Side-chain replacements in a minibinder for an AsnC-type helix-turn-helix protein

The starting design is a 73-residue minibinder modelled against an HTH asnC-type domain-containing protein from Pseudomonadota. Its first strand pairs with a target strand, while its first helix lies against a helical surface alongside. All structures here are predicted, and statements about binding rest on computed assessments of their interfaces, not on measurement.

Target sequence: MDDFDRKLLGIMQSDCTLSHAEMGRQVSLSASAVRRRLAALRTSGVIAAEVAVLGSAAQTGITVITSVAFERETPAVYDDFRARMRGDANVLQCYSVAGQADFILVVAAFSLEAYEAWGERVLLADPAIRRYDSYVAWSTTKFTTRRPVFE

Starting design: MSRADLPKALKKDPAFRAAIGGSPVGWRLISMEKPGGDVVLFFIKNLETGERLAARVRVRDGKIVDVEVRPER

The first mutant, Glu33→Asn, replaces a first-strand residue that forms salt bridges with target Arg130 and Arg131. Predicted binding is far weaker than for the start, which remains the working design. No reliable pose emerges, but a short, neutral amide may suit these arginines poorly.

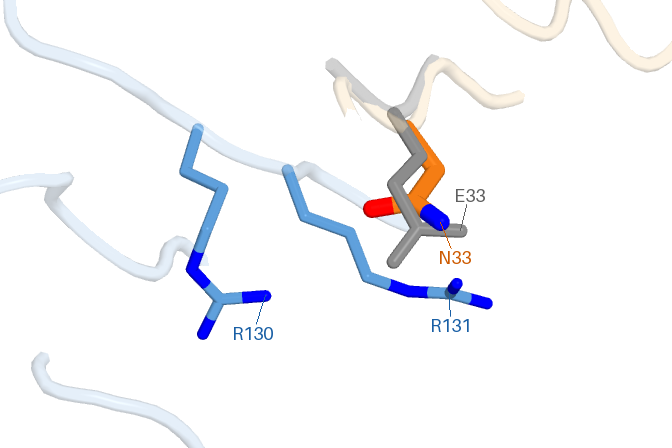
Glu33→Asn, with the old side chain in gray, the new in orange, and target Arg130 and Arg131 in blue. The close-ups each come from a single predicted structure, whose polar contacts are dashed; a bond that most other predictions lack is treated as absent in the text.

Glu33→Gln removes the charge facing the same arginines while preserving length. Predicted affinity again decreases sharply. Glutamine rests against target Arg131 without either salt bridge, suggesting that a neutral amide cannot make up for their loss in this design.

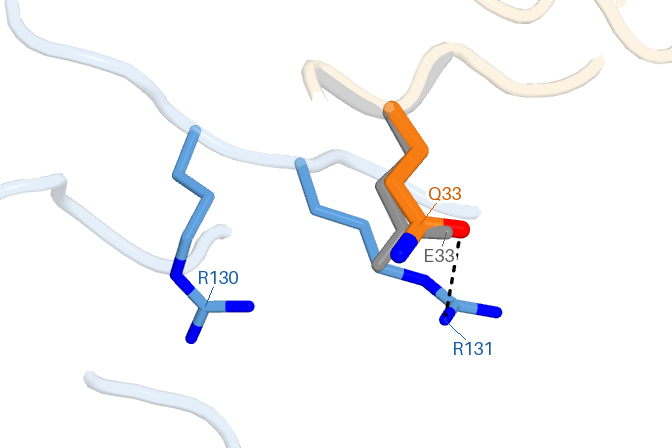
Glu33→Gln beside target Arg130 and Arg131.

Next along the strand, Lys34→Tyr replaces a residue that pairs with target Glu71 and hydrogen-bonds to the backbone of target Pro127 and Arg130. Predicted affinity is lower. Tyrosine keeps the backbone bond to Arg130 and reaches target Leu124, which apparently does not compensate for lysine's other contacts.

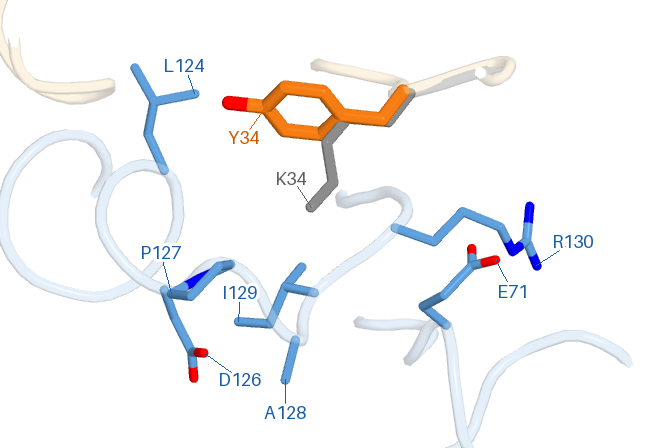
Lys34→Tyr with target Glu71, Leu124, Pro127 and Arg130.

In the first helix, Arg3→Met removes a hydrogen bond to the backbone of target Leu124. Predicted binding is essentially unchanged. Methionine packs against that leucine instead, perhaps an even trade. Binder Lys34 also loses its salt bridge, so that bridge alone seems dispensable.

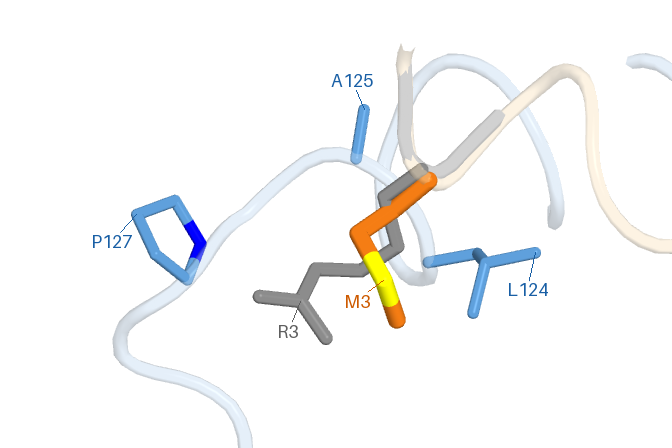
Arg3→Met near target Leu124, Ala125 and Pro127.

Met32→Asn alters a first-strand residue that lies against target Leu124 and Tyr132 and shares a backbone hydrogen bond with the latter. The mutant has much lower predicted affinity. It cannot be placed with confidence, plausibly because a short polar group fails to cover this hydrophobic patch.

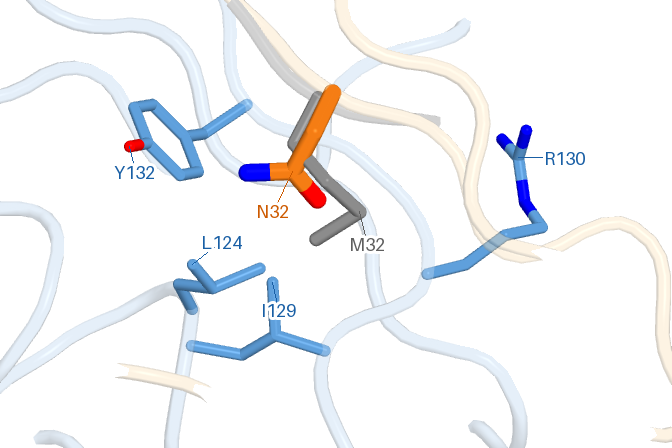
Met32→Asn among target Leu124, Ile129, Arg130 and Tyr132.

On the second strand, Phe43→Gly deletes a ring that only grazes target Arg131. Predicted affinity stays about level. Glycine makes no lasting contact, and the ring probably contributed little. The hydrogen bond from binder Ser31 to target Asp133 also disappears without evident cost.

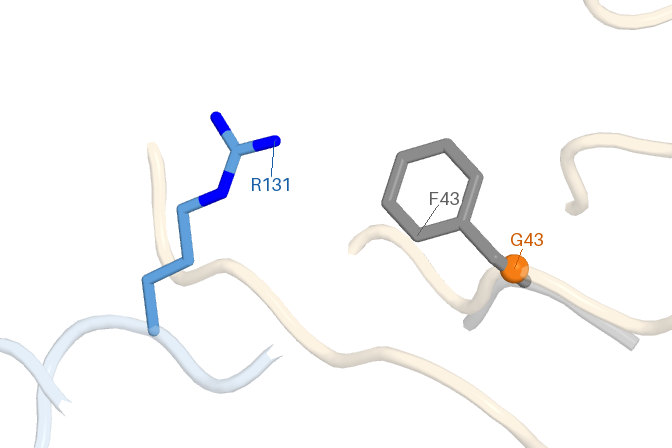
Phe43→Gly beside target Arg131.

Arg28→Asn changes a first-strand residue that forms salt bridges with Glu113 and Glu116 on the target's helical surface. Predicted binding is about as strong as before. Asparagine hydrogen-bonds to Glu116 and touches target Leu112, so positive charge appears optional here.

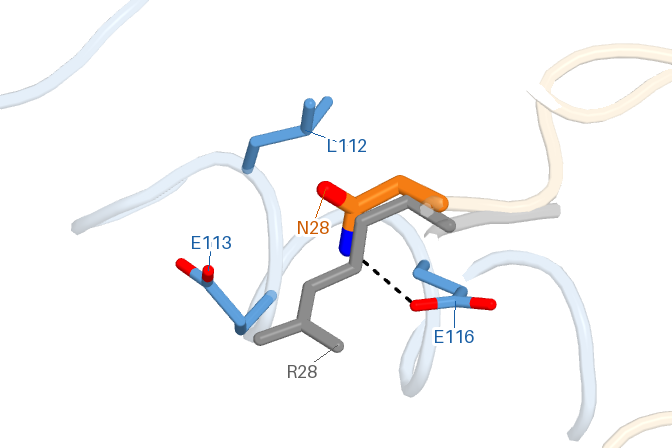
Arg28→Asn with target Leu112, Glu113 and Glu116.

Ala4→Tyr enlarges a first-helix residue that brushes target Glu120, Leu124 and Ala125. Predicted affinity decreases greatly. The pose becomes uncertain, and a likely explanation is that the ring cannot fit where binder and target helices approach closely.

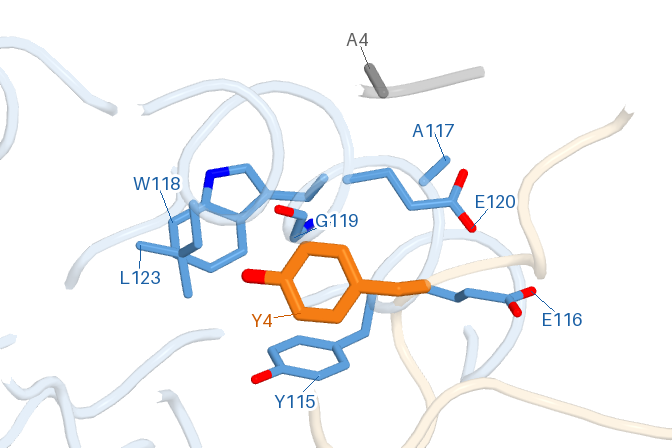
Ala4→Tyr laid onto the earlier design's pose, near target Glu116, Glu120 and Leu123.

Lys34→Leu returns to the lysine that contacts target Glu71, Pro127 and Arg130. Predicted binding is far weaker, and no dependable pose results. Together with the tyrosine mutant, this suggests that the target's loops prefer a long, flexible side chain with a charged tip.

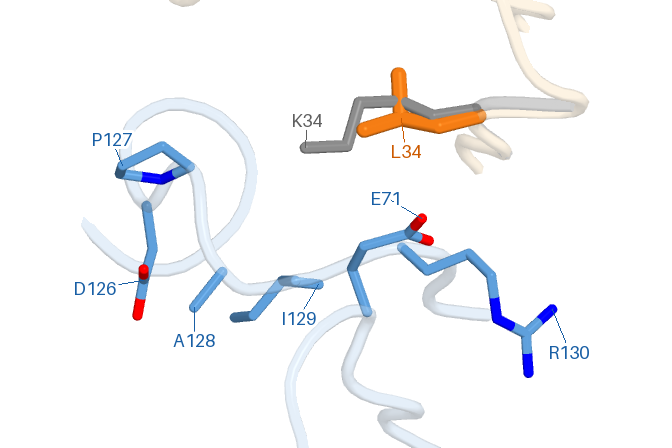
Lys34→Leu with target Glu71 and Asp126 through Arg130.

Ser31→Met replaces a small residue in the paired strand that touches and hydrogen-bonds to target Asp133. A large decrease in predicted affinity follows, with no well-defined complex. Since Phe43→Gly shed the same hydrogen bond harmlessly, crowding is the likelier cause.

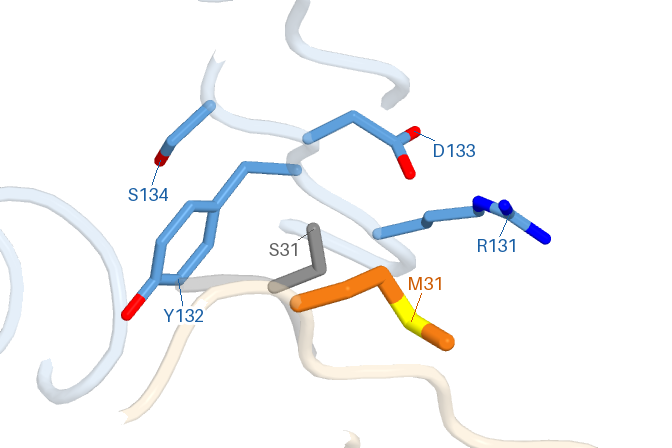
Ser31→Met opposite target Arg131 through Ser134.

Ser31→Leu puts a branched hydrocarbon in place of that serine beside target Asp133. Predicted affinity is again far lower. Placement is uncertain here too, consistent with a polar site that has little room for hydrophobic bulk.

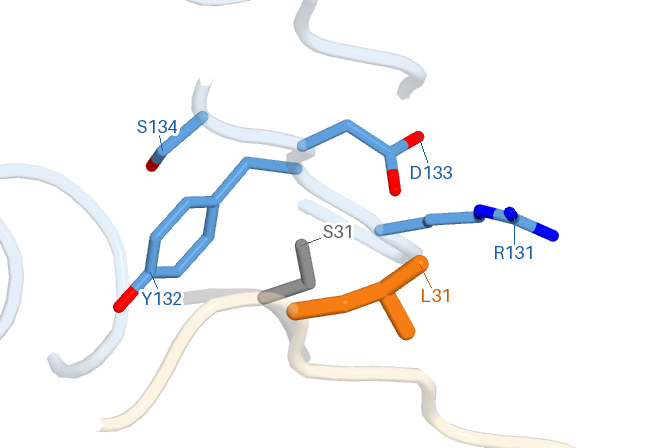
Ser31→Leu opposite target Arg131 through Ser134.

Met32→Leu exchanges one hydrophobic side chain for another against target Leu124 and Tyr132. Predicted binding is much weaker, and the binder finds no convincing position. As asparagine and leucine both fare badly, the patch may require methionine's reach and unbranched shape as well as its hydrophobicity.

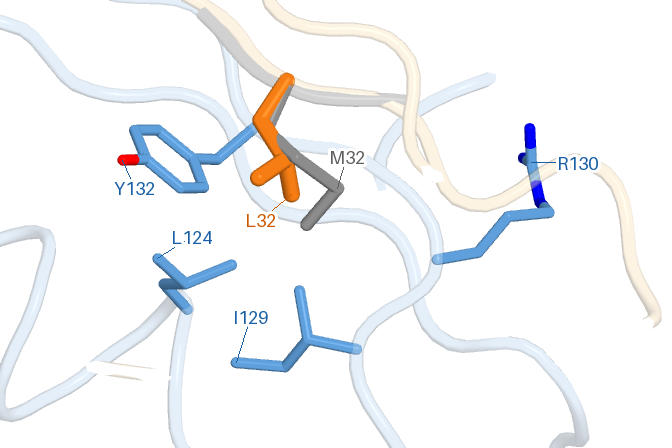
Met32→Leu among target Leu124, Ile129, Arg130 and Tyr132.

Arg28→Tyr substitutes an aromatic ring for the arginine bridging target Glu113 and Glu116. Predicted affinity increases, and this mutant becomes the working design. Tyrosine lies against target Leu112 and Glu113 and hydrogen-bonds to the latter. Asparagine also reached Leu112 and made a hydrogen bond, so the advantage probably comes from the ring's broader packing surface.

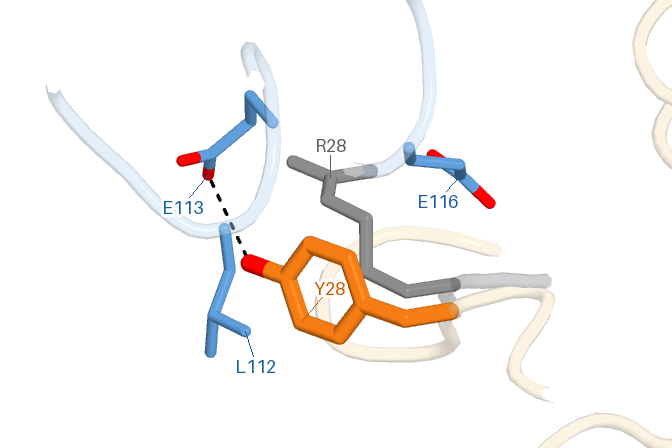
Arg28→Tyr with target Leu112, Glu113 and Glu116.

Leu29→Ala trims the neighboring strand residue, which meets target Glu116 through packing and a backbone hydrogen bond. Predicted binding is weaker than for the working design. The bond survives but the packing goes, and binder Pro7 loses contact with target Leu124, while binder Ile30 loses its backbone pairing with target Ser134. Bulk here may help seat both helix and strand.

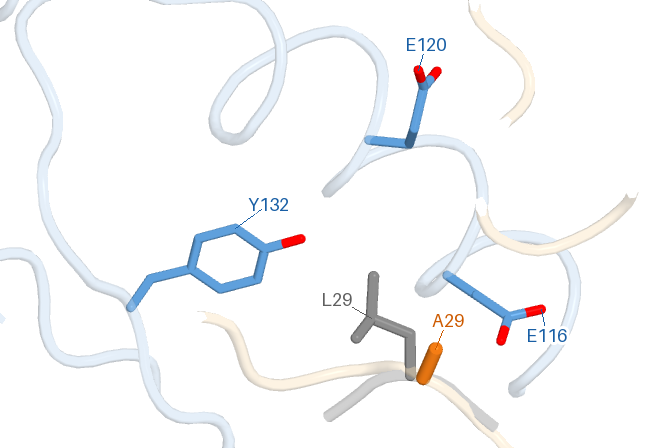
Leu29→Ala near target Glu116, Glu120 and Tyr132.

Phe42→Lys replaces a second-strand ring that rests on target Leu124. Predicted binding is stronger, and the replacement is carried forward. Lysine has no persistent target contact, but binder Arg3 gains hydrogen bonds to the backbone of target Asp126 and Ile129, and binder Ala4 settles against target Ala125. Removing the ring may let the helix sit closer, outweighing losses that include the salt bridge from binder Glu33 to target Arg130.

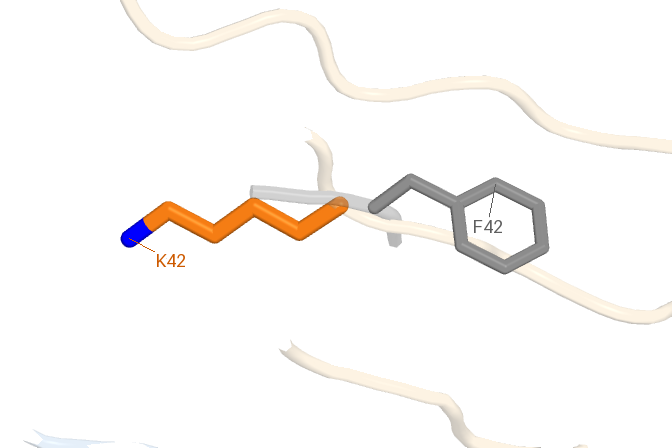
Phe42→Lys, with the old binder laid onto the new pose and no target residue near enough to draw.

Pro35→Glu alters a first-strand residue that makes no sustained contact with the target. Predicted affinity is higher, so Glu35 joins Tyr28 and Lys42 in the working design. Glutamate makes no such contact either, leaving the gain unexplained by contacts, although removing proline might relax the strand.

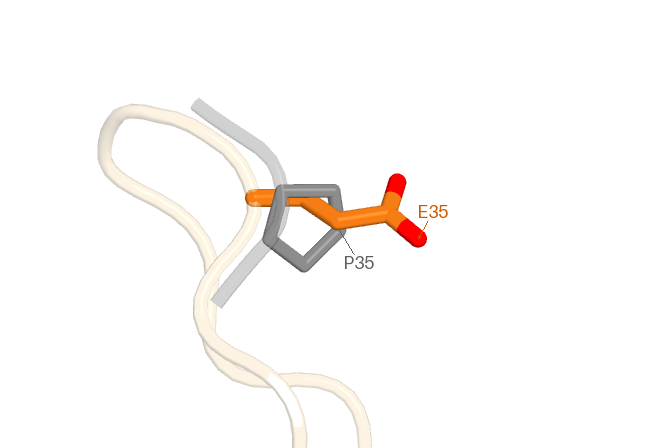
Pro35→Glu, with no target residue close enough to show.

Glu33→Trp replaces a glutamate whose packing and salt bridge now involve only target Arg131. There is little change in predicted affinity. Tryptophan lies against Arg131, where its broad ring may offset the lost charge as the amides could not. Those were tried with two salt bridges at stake, however, so the changed background could also explain the tolerance.

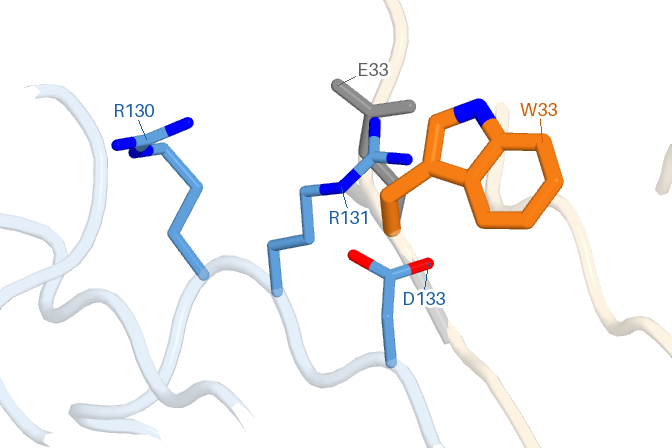
Glu33→Trp beside target Arg130, Arg131 and Asp133.

Leu29→Gln places a polar side chain of similar size where leucine meets target Glu116. Predicted binding holds steady. Glutamine retains both Glu116 contacts and hydrogen-bonds to target Tyr132, while strand contacts rearrange. Binder Ile30 loses its backbone pairing here too, which points to reduced bulk as alanine's likelier problem.

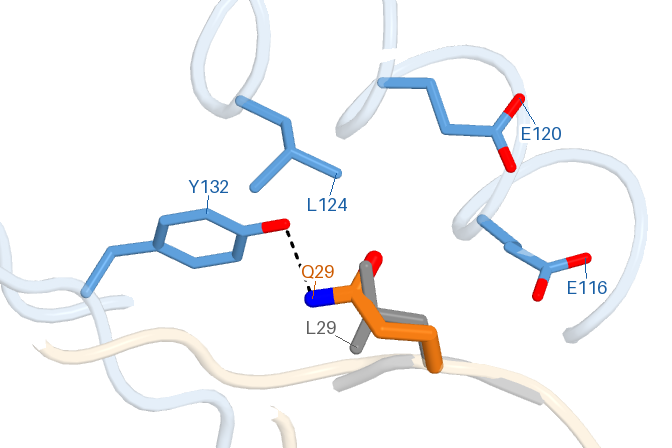
Leu29→Gln with target Glu116, Glu120, Leu124 and Tyr132.

Ile30→Val shortens a strand residue whose backbone hydrogen-bonds to target Ser134. Predicted affinity is about the same, and the working design keeps isoleucine. Valine preserves those bonds, presumably because it supports the same strand geometry.

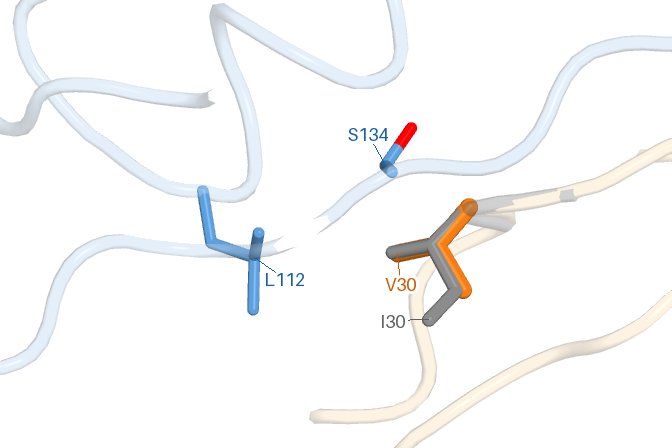
Ile30→Val near target Leu112 and Ser134.

The best design overall combines Arg28→Tyr, Phe42→Lys and Pro35→Glu, and its predicted binding is far stronger than that of the start.

Final design: MSRADLPKALKKDPAFRAAIGGSPVGWYLISMEKEGGDVVLKFIKNLETGERLAARVRVRDGKIVDVEVRPER

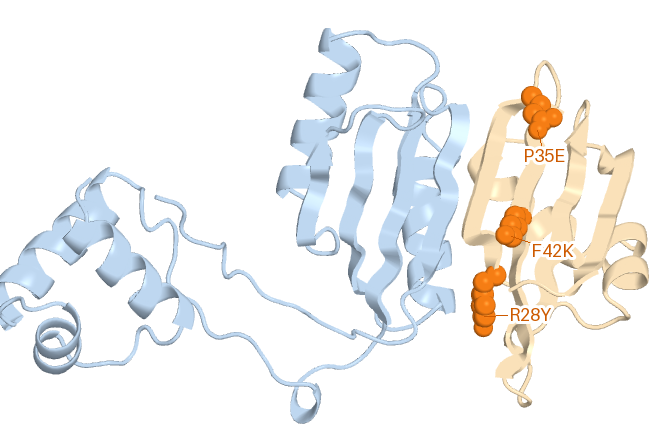
The final complex, with the target in pale blue, the binder in pale orange and the replaced side chains as orange spheres.

For this target, the predictions favor a binder strand whose backbone at positions 30, 32 and 34 pairs with target Ser134, Tyr132 and Arg130. Along that strand they favor tyrosine at 28 against target Leu112 and Glu113, leucine-sized bulk at 29, a small serine at 31, methionine at 32 over target Leu124 and Tyr132, and lysine at 34 toward the target's loops. Position 33 suits glutamate facing target Arg131, with tryptophan tolerated in the final background.

The binder's helix completes the modelled interface, with Arg3 bonding to the target backbone, Ala4 and Pro7 packing closely, and Lys11 pairing with target Glu116. Lysine is preferred to phenylalanine at 42 and glutamate to proline at 35, apparently for indirect reasons. The predictions disfavor a large ring at 4, alanine at 29, hydrophobic bulk at 31, asparagine or leucine at 32, neutral amides at 33, and leucine or tyrosine at 34.